The starting design is an 81-residue minibinder that rests two helices and their adjoining loops against its target, an FABP family protein from Actinomycetes.

Target sequence: MALDPLLSRLVGTWRGPGHGEYPTISDFSYDDEMVFTDIGKPFLHFVERTRMAGEPRHTETGYWRAPASGVVEVVIAIPTGQAEMGSGTIAEDGAAVVIETAASVLNTPKAKRVDRIVRKLRVEGDSLHYELFMEAVGQGLTLHLDARLTRS

Starting binder sequence: GLDDDDDLDDPSFLRRVADRLEEAEAKDPNGIEISKVLLELKKYAKKRSASVQRIVKKAFSKANVLYDYDLDAIKKILRSV

Predicted structure:
Amino acid sequence: MALDPLLSRLVGTWRGPGHGEYPTISDFSYDDEMVFTDIGKPFLHFVERTRMAGEPRHTETGYWRAPASGVVEVVIAIPTGQAEMGSGTIAEDGAAVVIETAASVLNTPKAKRVDRIVRKLRVEGDSLHYELFMEAVGQGLTLHLDARLTRS
Amino acid sequence: GLDDDDDLDDPSFLRRVADRLEEAEAKDPNGIEISKVLLELKKYAKKRSASVQRIVKKAFSKANVLYDYDLDAIKKILRSV
């Protein structure tokens, strides 16, 4: 089975600036890198690495799959003790591919509590706009990360 | 007119917040009670003197969401007044 043509638009390495916020913190800026790898199977391996002032800050890894037309699923491991199991939609919007997933989250016993994650991606040519919304630590679903990346 | 750090800038409030953060840390490893205390501190700071706002901004620079907060640094800053 071939990789979904819309999901394949993510393949490659993406780098650019990100902005972080949440009700309980000061805003911050970071350097983002997302890598989506096609190994010849109907899913993508995903790795994200961020840096602040040249120092590693955060990483995530997992898989994006398209099990049916217009459907996307994610399984992502998060080093602070969260496991994300999400699903949603993938579609064309003119020249862009638009992806939105909503996920429930399992937390390890000592992890900060995350209840929900929503991820929004818009890919157009060599540009990727990424937003992450998070319901965490007693806060409602609220924007946490916004990054604007370019294909390397 | 009185000093900007008069009764409205109660230093004992900042020390009480540090105590509440310590209590919240011990009772809530998942960050919910800590977040409530941080939001109260943020609200308190909005209408206070420039010196209190600088102290609270410095404390918030040590806050995080999913990673362990540097609560020792935050408490030290709040207790230094």

On the binder's second helix, Ile32 and Ser35 meet the target loop around Val137, while Leu39 and Lys42 meet the loop around Pro23. Nearby, Phe60 of the third helix covers target Thr24 and Ile25. Binder Asn30 hydrogen-bonds to the target backbone at Ala111 and Arg113, and the binder loop from Val65 to Tyr69 runs across target Met134, Thr80, His58 and Lys112. All structures and outcomes here are computed; none has been measured.

## Variant 1: A63R

Binder Ala63, a loop residue that grazes target Thr24 and Ile25, becomes arginine. The change decreases the binder's predicted affinity for the target. The variant cannot be placed reliably, but a long, charged side chain may be hard to accommodate here. The starting design remains the incumbent, the best design so far.

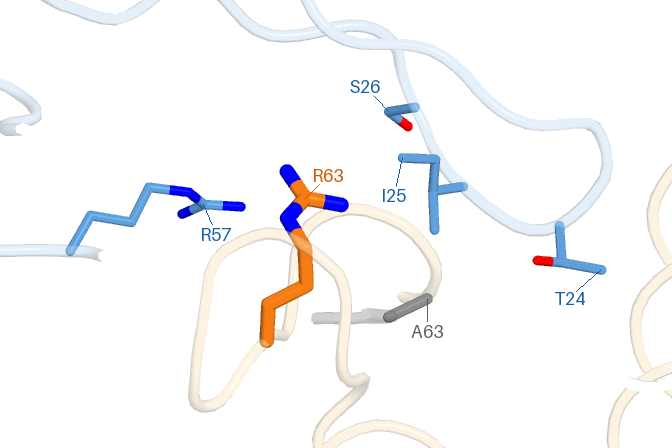
A63R, laid onto the earlier pose, near target Thr24, Ile25 and Arg57, with the old side chain gray, the new one orange and target residues blue. Throughout, dashed lines are the polar contacts of just the one model drawn; only those that persist from model to model count as bonds in the text.

## Variant 2: Y67D

Aspartate replaces binder loop residue Tyr67, which lies against target His58 and Thr80 and hydrogen-bonds to His58 and the Arg57 backbone. Predicted binding is about flat, and the incumbent stays. Asp67 only brushes target Lys112, so the tyrosine's contacts may be worth less than they appear, or attraction to the lysine may offset their loss.

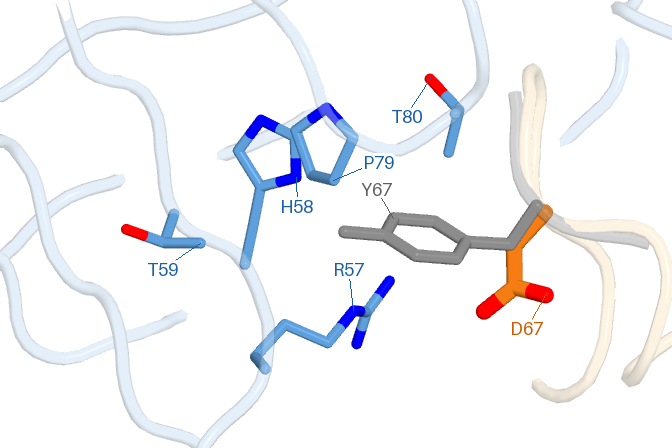
Y67D beside target Arg57, His58 and Thr80.

## Variant 3: S35N and K42L

Both mutations fall on the binder's second helix, where Ser35 touches target Val137 and Lys42 hydrogen-bonds to the backbone of target Pro23. The model says the pair weakens the interface, so neither is kept. No dependable pose emerges. Leucine cannot make the lysine's hydrogen bond, but either mutation could be responsible.

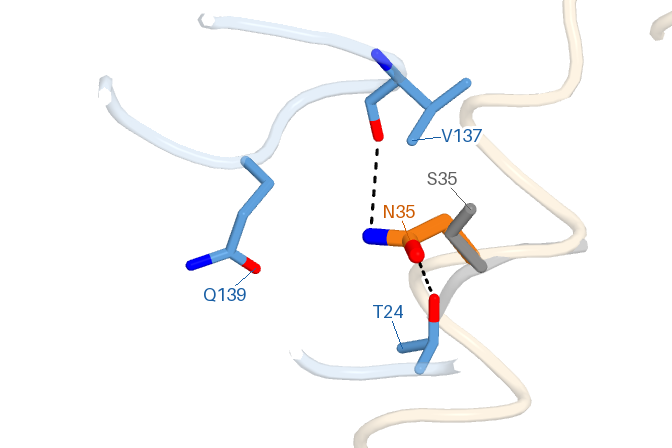
S35N near target Thr24, Val137 and Gln139.

## Variant 4: N64M

Binder loop residue Asn64, in light contact with target Ile25 and Arg57, becomes methionine. According to the prediction, this makes the binder worse at holding the target, and Asn64 stays. The new placement is uncertain; possibly a longer, nonpolar side chain suits this partly polar spot poorly.

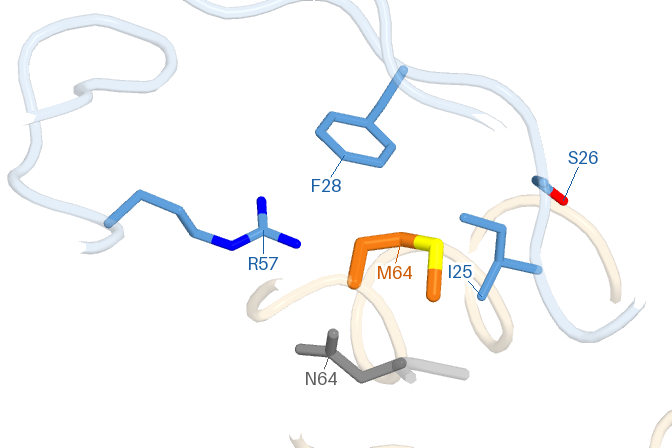
N64M near target Ile25, Phe28 and Arg57.

## Variant 5: G31W

Binder Gly31 sits in the loop before the second helix, just reaching target Lys112 and Val137. Tryptophan is modeled in its place, and it appears to impair binding severely. The variant has no trustworthy pose and is dropped. The large ring may crowd the target or distort the binder loop.

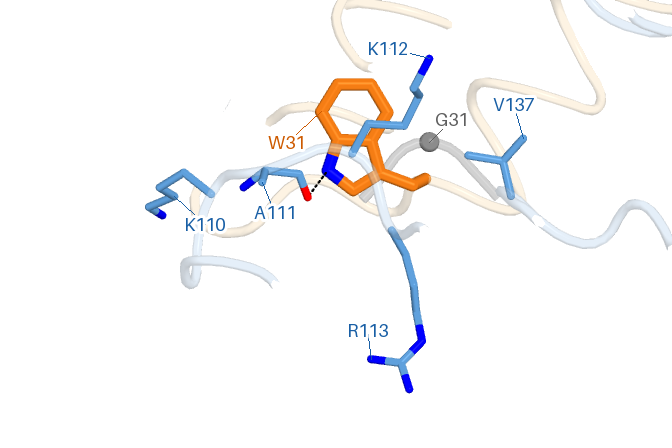
G31W near target Lys112, Arg113 and Val137.

## Variant 6: V65A

This mutation shortens binder loop residue Val65, which nestles among target Tyr22, Ile25 and Met134. The computed binding call is a loss, so valine stays. The resulting geometry is unclear, but alanine probably fills too little of this hydrophobic patch.

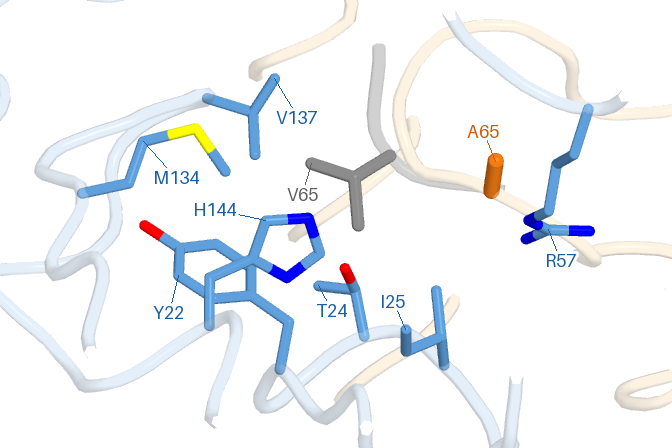
V65A, laid onto the earlier pose, among target Tyr22, Ile25 and Met134.

## Variant 7: G31D

Binder Gly31, at the fringe of target Lys112 and Val137, now becomes aspartate. The change lowers predicted affinity, and the starting design remains the incumbent. Again the complex is poorly defined. Since two very different replacements both lose ground, the position may depend on glycine's small size or backbone freedom.

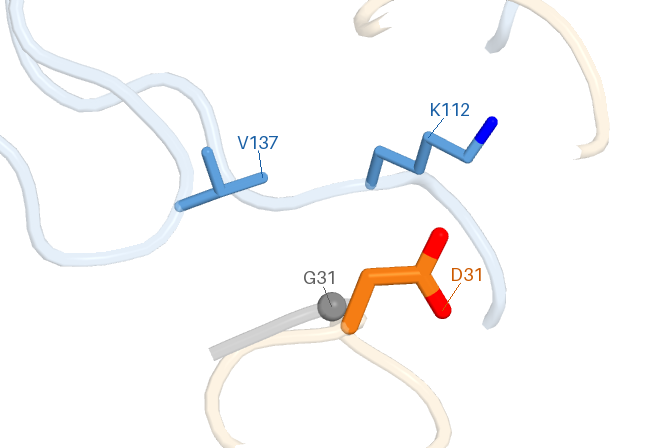
G31D beside target Lys112 and Val137.

## Variant 8: F60L and K76R

Binder Phe60, lying on target Thr24 and Ile25, becomes leucine, while Lys76, on the binder's fourth helix and without lasting target contact, becomes arginine. Predicted binding is up, and this variant becomes the incumbent.

Leu60 rests on target Ile25 and Ser26, and the backbone of binder Lys57 gains a hydrogen bond to that serine. Binder Lys42 shifts its hydrogen bond from the backbone of target Pro23 to that of Tyr22, and binder Leu39 leaves target Thr24. The smaller leucine may let the helix settle against this target loop, although neither mutation is tested alone.

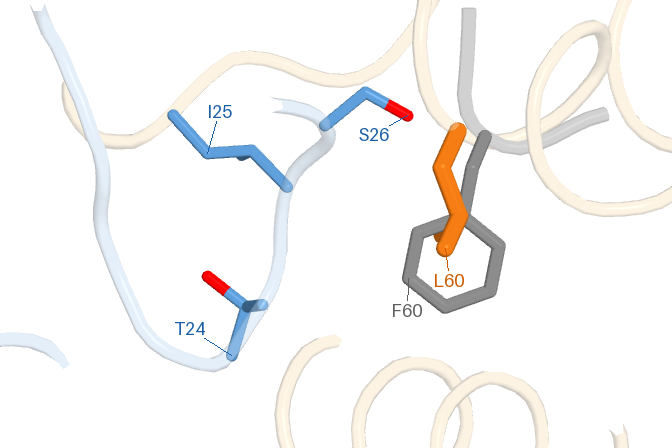
F60L against target Thr24, Ile25 and Ser26.

## Variant 9: I32T and S35R

On the binder's second helix, threonine replaces Ile32, which contacts target Arg113 and Val137, and arginine replaces Ser35, which also meets Val137. The model says the pair weakens the interface, so the incumbent stands.

Arg35 hydrogen-bonds to the backbone of target Arg113, but Thr32 makes no consistent contact, and binder Asn30 loses its bonds to target Ala111 and Arg113. Lost hydrophobic packing and displacement by the arginine are both plausible causes, and they cannot be separated.

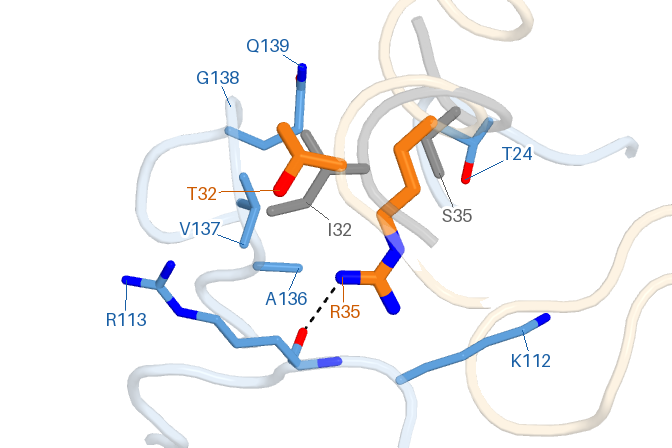
S35R and I32T near target Thr24, Arg113 and Val137.

## Variant 10: L66F

Binder loop residue Leu66, set against target Thr80, Val114 and Met134, becomes phenylalanine. The prediction is a binder that holds the target less well, so leucine stays. Phe66 keeps those partners and adds target Gln82; the contacts do not explain the loss.

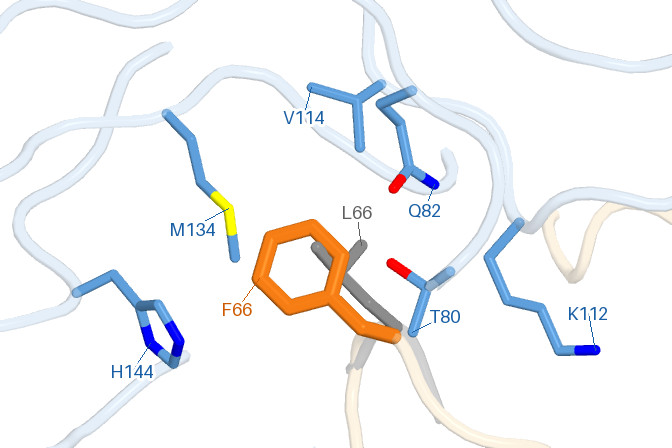
L66F among target Thr80, Gln82, Val114 and Met134.

## Variant 11: L60W

Binder Leu60 contacts target Ile25 and Ser26 from the third helix. When tryptophan is modeled there, it appears to impair binding greatly, and it is discarded. No reliable arrangement is found, but the result fits the idea that this site has limited room for a large ring.

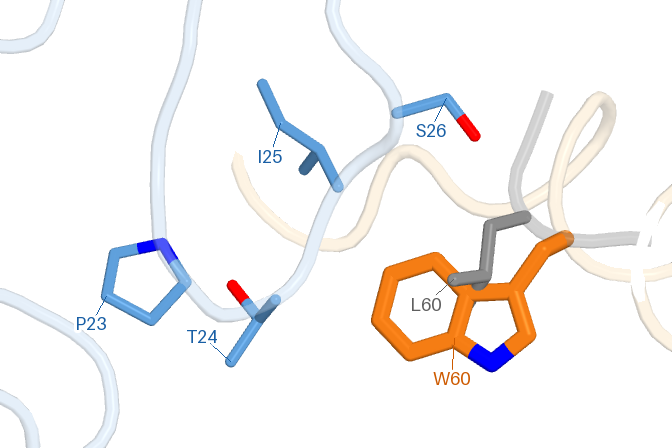
L60W beside target Pro23, Thr24, Ile25 and Ser26.

## Variant 12: S35H

Binder Ser35, touching target Val137 from the second helix, becomes histidine. The computed binding call is a gain, making this the new incumbent.

His35 keeps the Val137 contact and both packs against and hydrogen-bonds to target Thr24. Binder Leu39 regains target Thr24, and binder Val65 reaches target Val137. The imidazole ring seems suited to bridging these target loops, offering a flat face for packing and a nitrogen for hydrogen bonding.

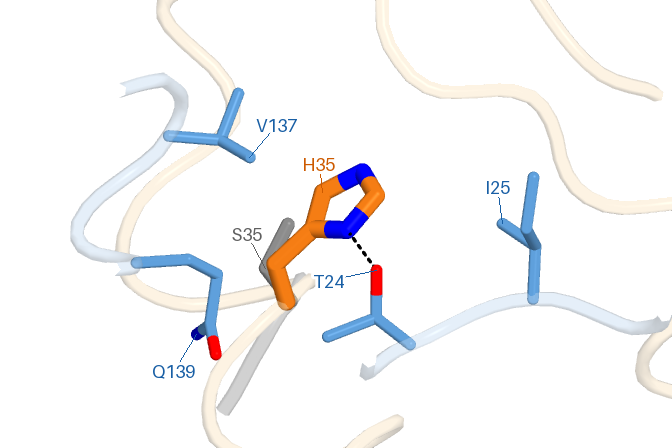
S35H with target Thr24, Ile25 and Val137.

## Variant 13: N64V

Valine replaces binder Asn64, which now only skims target Ile25. The change sharply decreases predicted affinity and is not kept.

Val64 finds target Phe28 and Met52, but binder Ile32, Leu39 and Val65 lose target Gly138, Thr24 and Tyr22, respectively. The new hydrophobic contact may draw the binder out of its earlier seating, or the branched side chain may strain the loop.

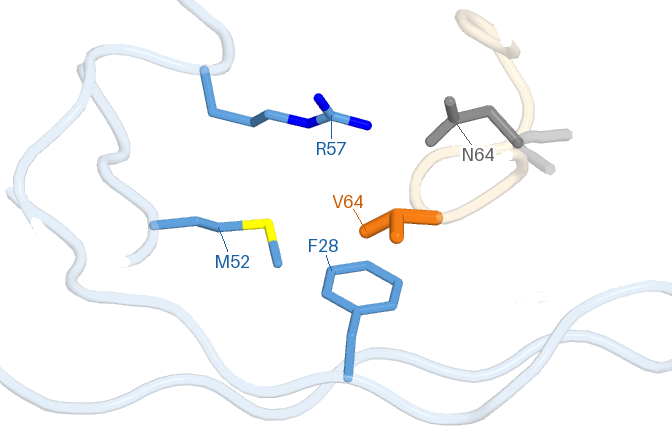
N64V near target Phe28, Met52 and Arg57, with the old binder laid onto the new pose.

## Variant 14: H35M

Binder His35, which spans target Thr24 and Val137 and hydrogen-bonds to the threonine, becomes methionine. Predicted binding is far down, so histidine stays. Met35 touches the same residues without the hydrogen bond, while binder Ile32 loses target Gly138 and binder Val65 loses target Val137. Bulk alone seems insufficient; histidine's polarity or rigid shape probably matters.

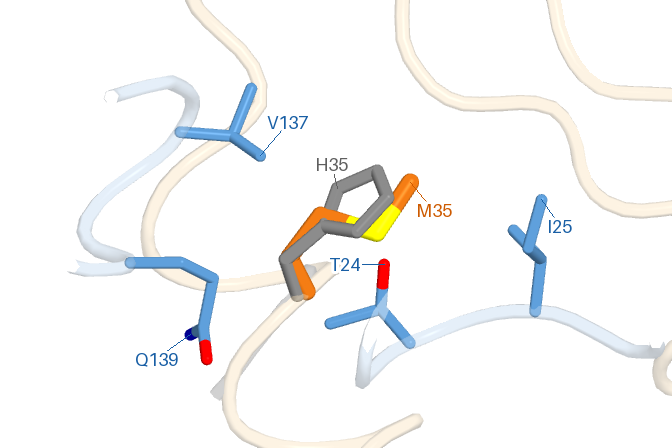
H35M with target Thr24, Ile25 and Val137.

## Variant 15: V65G

This mutation removes the side chain of binder Val65, which contacts target Tyr22, Ile25, Met134 and Val137. The model says it greatly weakens the interface, and the incumbent stands. The pose is unresolved, but as with alanine the hydrophobic patch is probably left unfilled, and glycine may also loosen the loop.

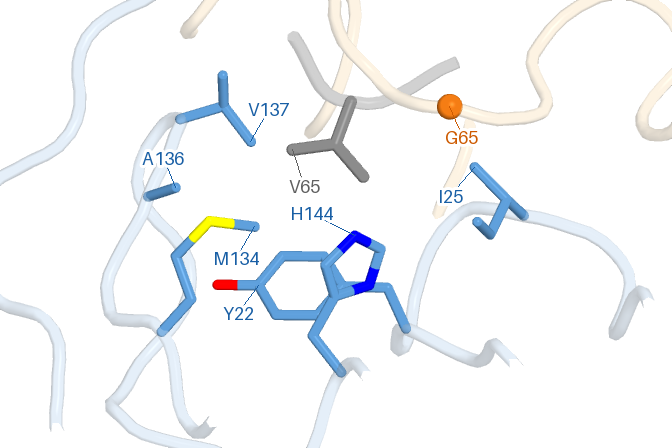
V65G, laid onto the earlier pose, among target Tyr22, Ile25, Met134 and Val137.

## Variant 16: Y69D

Binder loop residue Tyr69, leaning on target Lys112, becomes aspartate. According to the prediction, the binder is now far better at holding the target, and it becomes the incumbent.

Asp69 takes over the salt bridge to target Lys112 from binder Asp68. The backbones of binder Asn64 and Val65 also gain hydrogen bonds to that lysine, and binder Leu60 bonds backbone to backbone with target Ser26. Val65 gives up target Ile25 and Val137. The carboxylate likely holds the lysine where the loop's backbone can engage it, outweighing the lost packing.

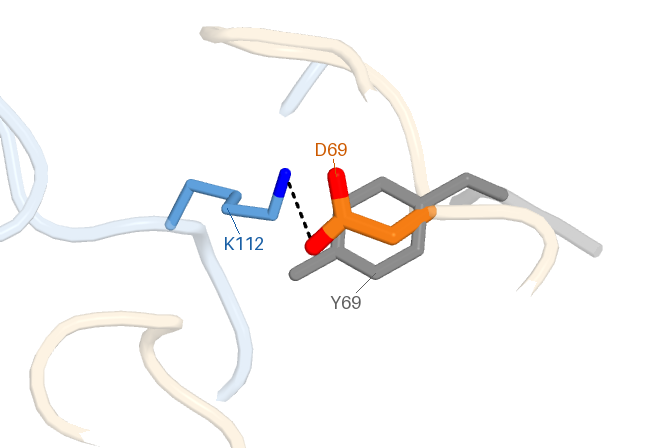
Y69D beside target Lys112.

## Variant 17: N64S

Binder Asn64 now hydrogen-bonds to target Lys112 through its backbone. Serine is modeled in its place and appears to leave binding about the same, so the incumbent is retained. Ser64 keeps that bond, although binder Val65 loses its own to the lysine. A small polar residue seems sufficient here.

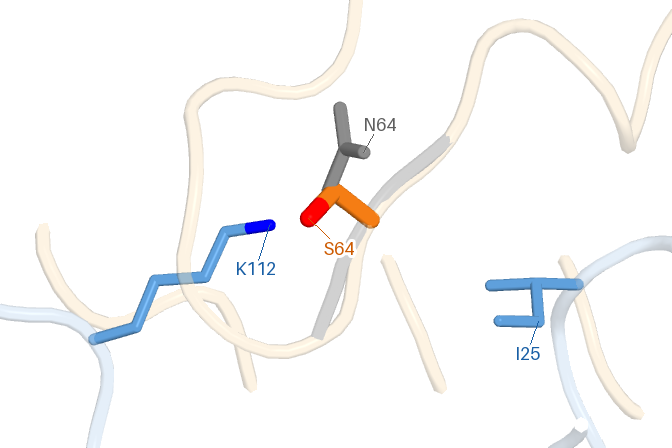
N64S near target Ile25 and Lys112.

## The resulting design

The best design overall is variant 16, which carries S35H, F60L, Y69D and K76R. It has a confidently modeled interface and is predicted to bind far better than the start.

Final binder sequence: GLDDDDDLDDPSFLRRVADRLEEAEAKDPNGIEIHKVLLELKKYAKKRSASVQRIVKKALSKANVLYDDDLDAIKRILRSV

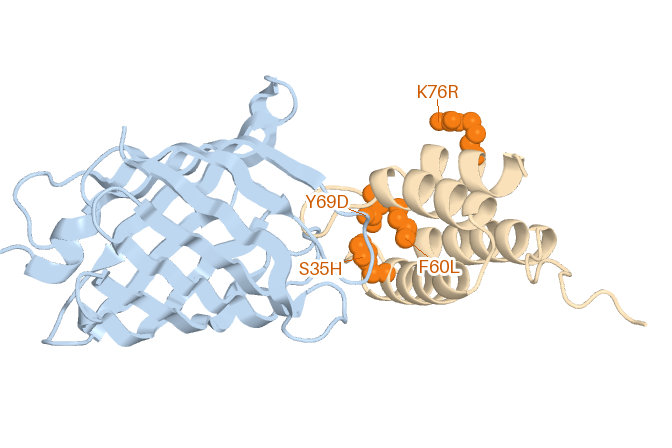
The final complex, with the target pale blue, the binder pale orange and side chains that differ from the start as orange spheres.

The predictions favor a binder that surrounds target Lys112 with an aspartate at position 69 and hydrogen bonds from the neighboring loop backbone. They also favor histidine at binder position 35, bridging target Thr24 and Val137, and a hydrophobic side chain no smaller than valine at 65, against target Tyr22 and Met134. Leucine is preferred to phenylalanine at binder position 66. Leucine also appears to suit position 60, beside target Ile25 and Ser26, though its gain comes together with K76R.

Binder Ile32 and Lys42 are reasonable to keep, with the caveat that each is changed only as part of a pair, while Tyr67 tolerates aspartate despite its extensive contacts. Within the binder, the predictions disfavor tryptophan or aspartate in place of Gly31, methionine at 35, tryptophan at 60, arginine at 63 and any trimming of Val65. Position 64 fares best small and polar, even when a hydrophobic replacement finds new contacts.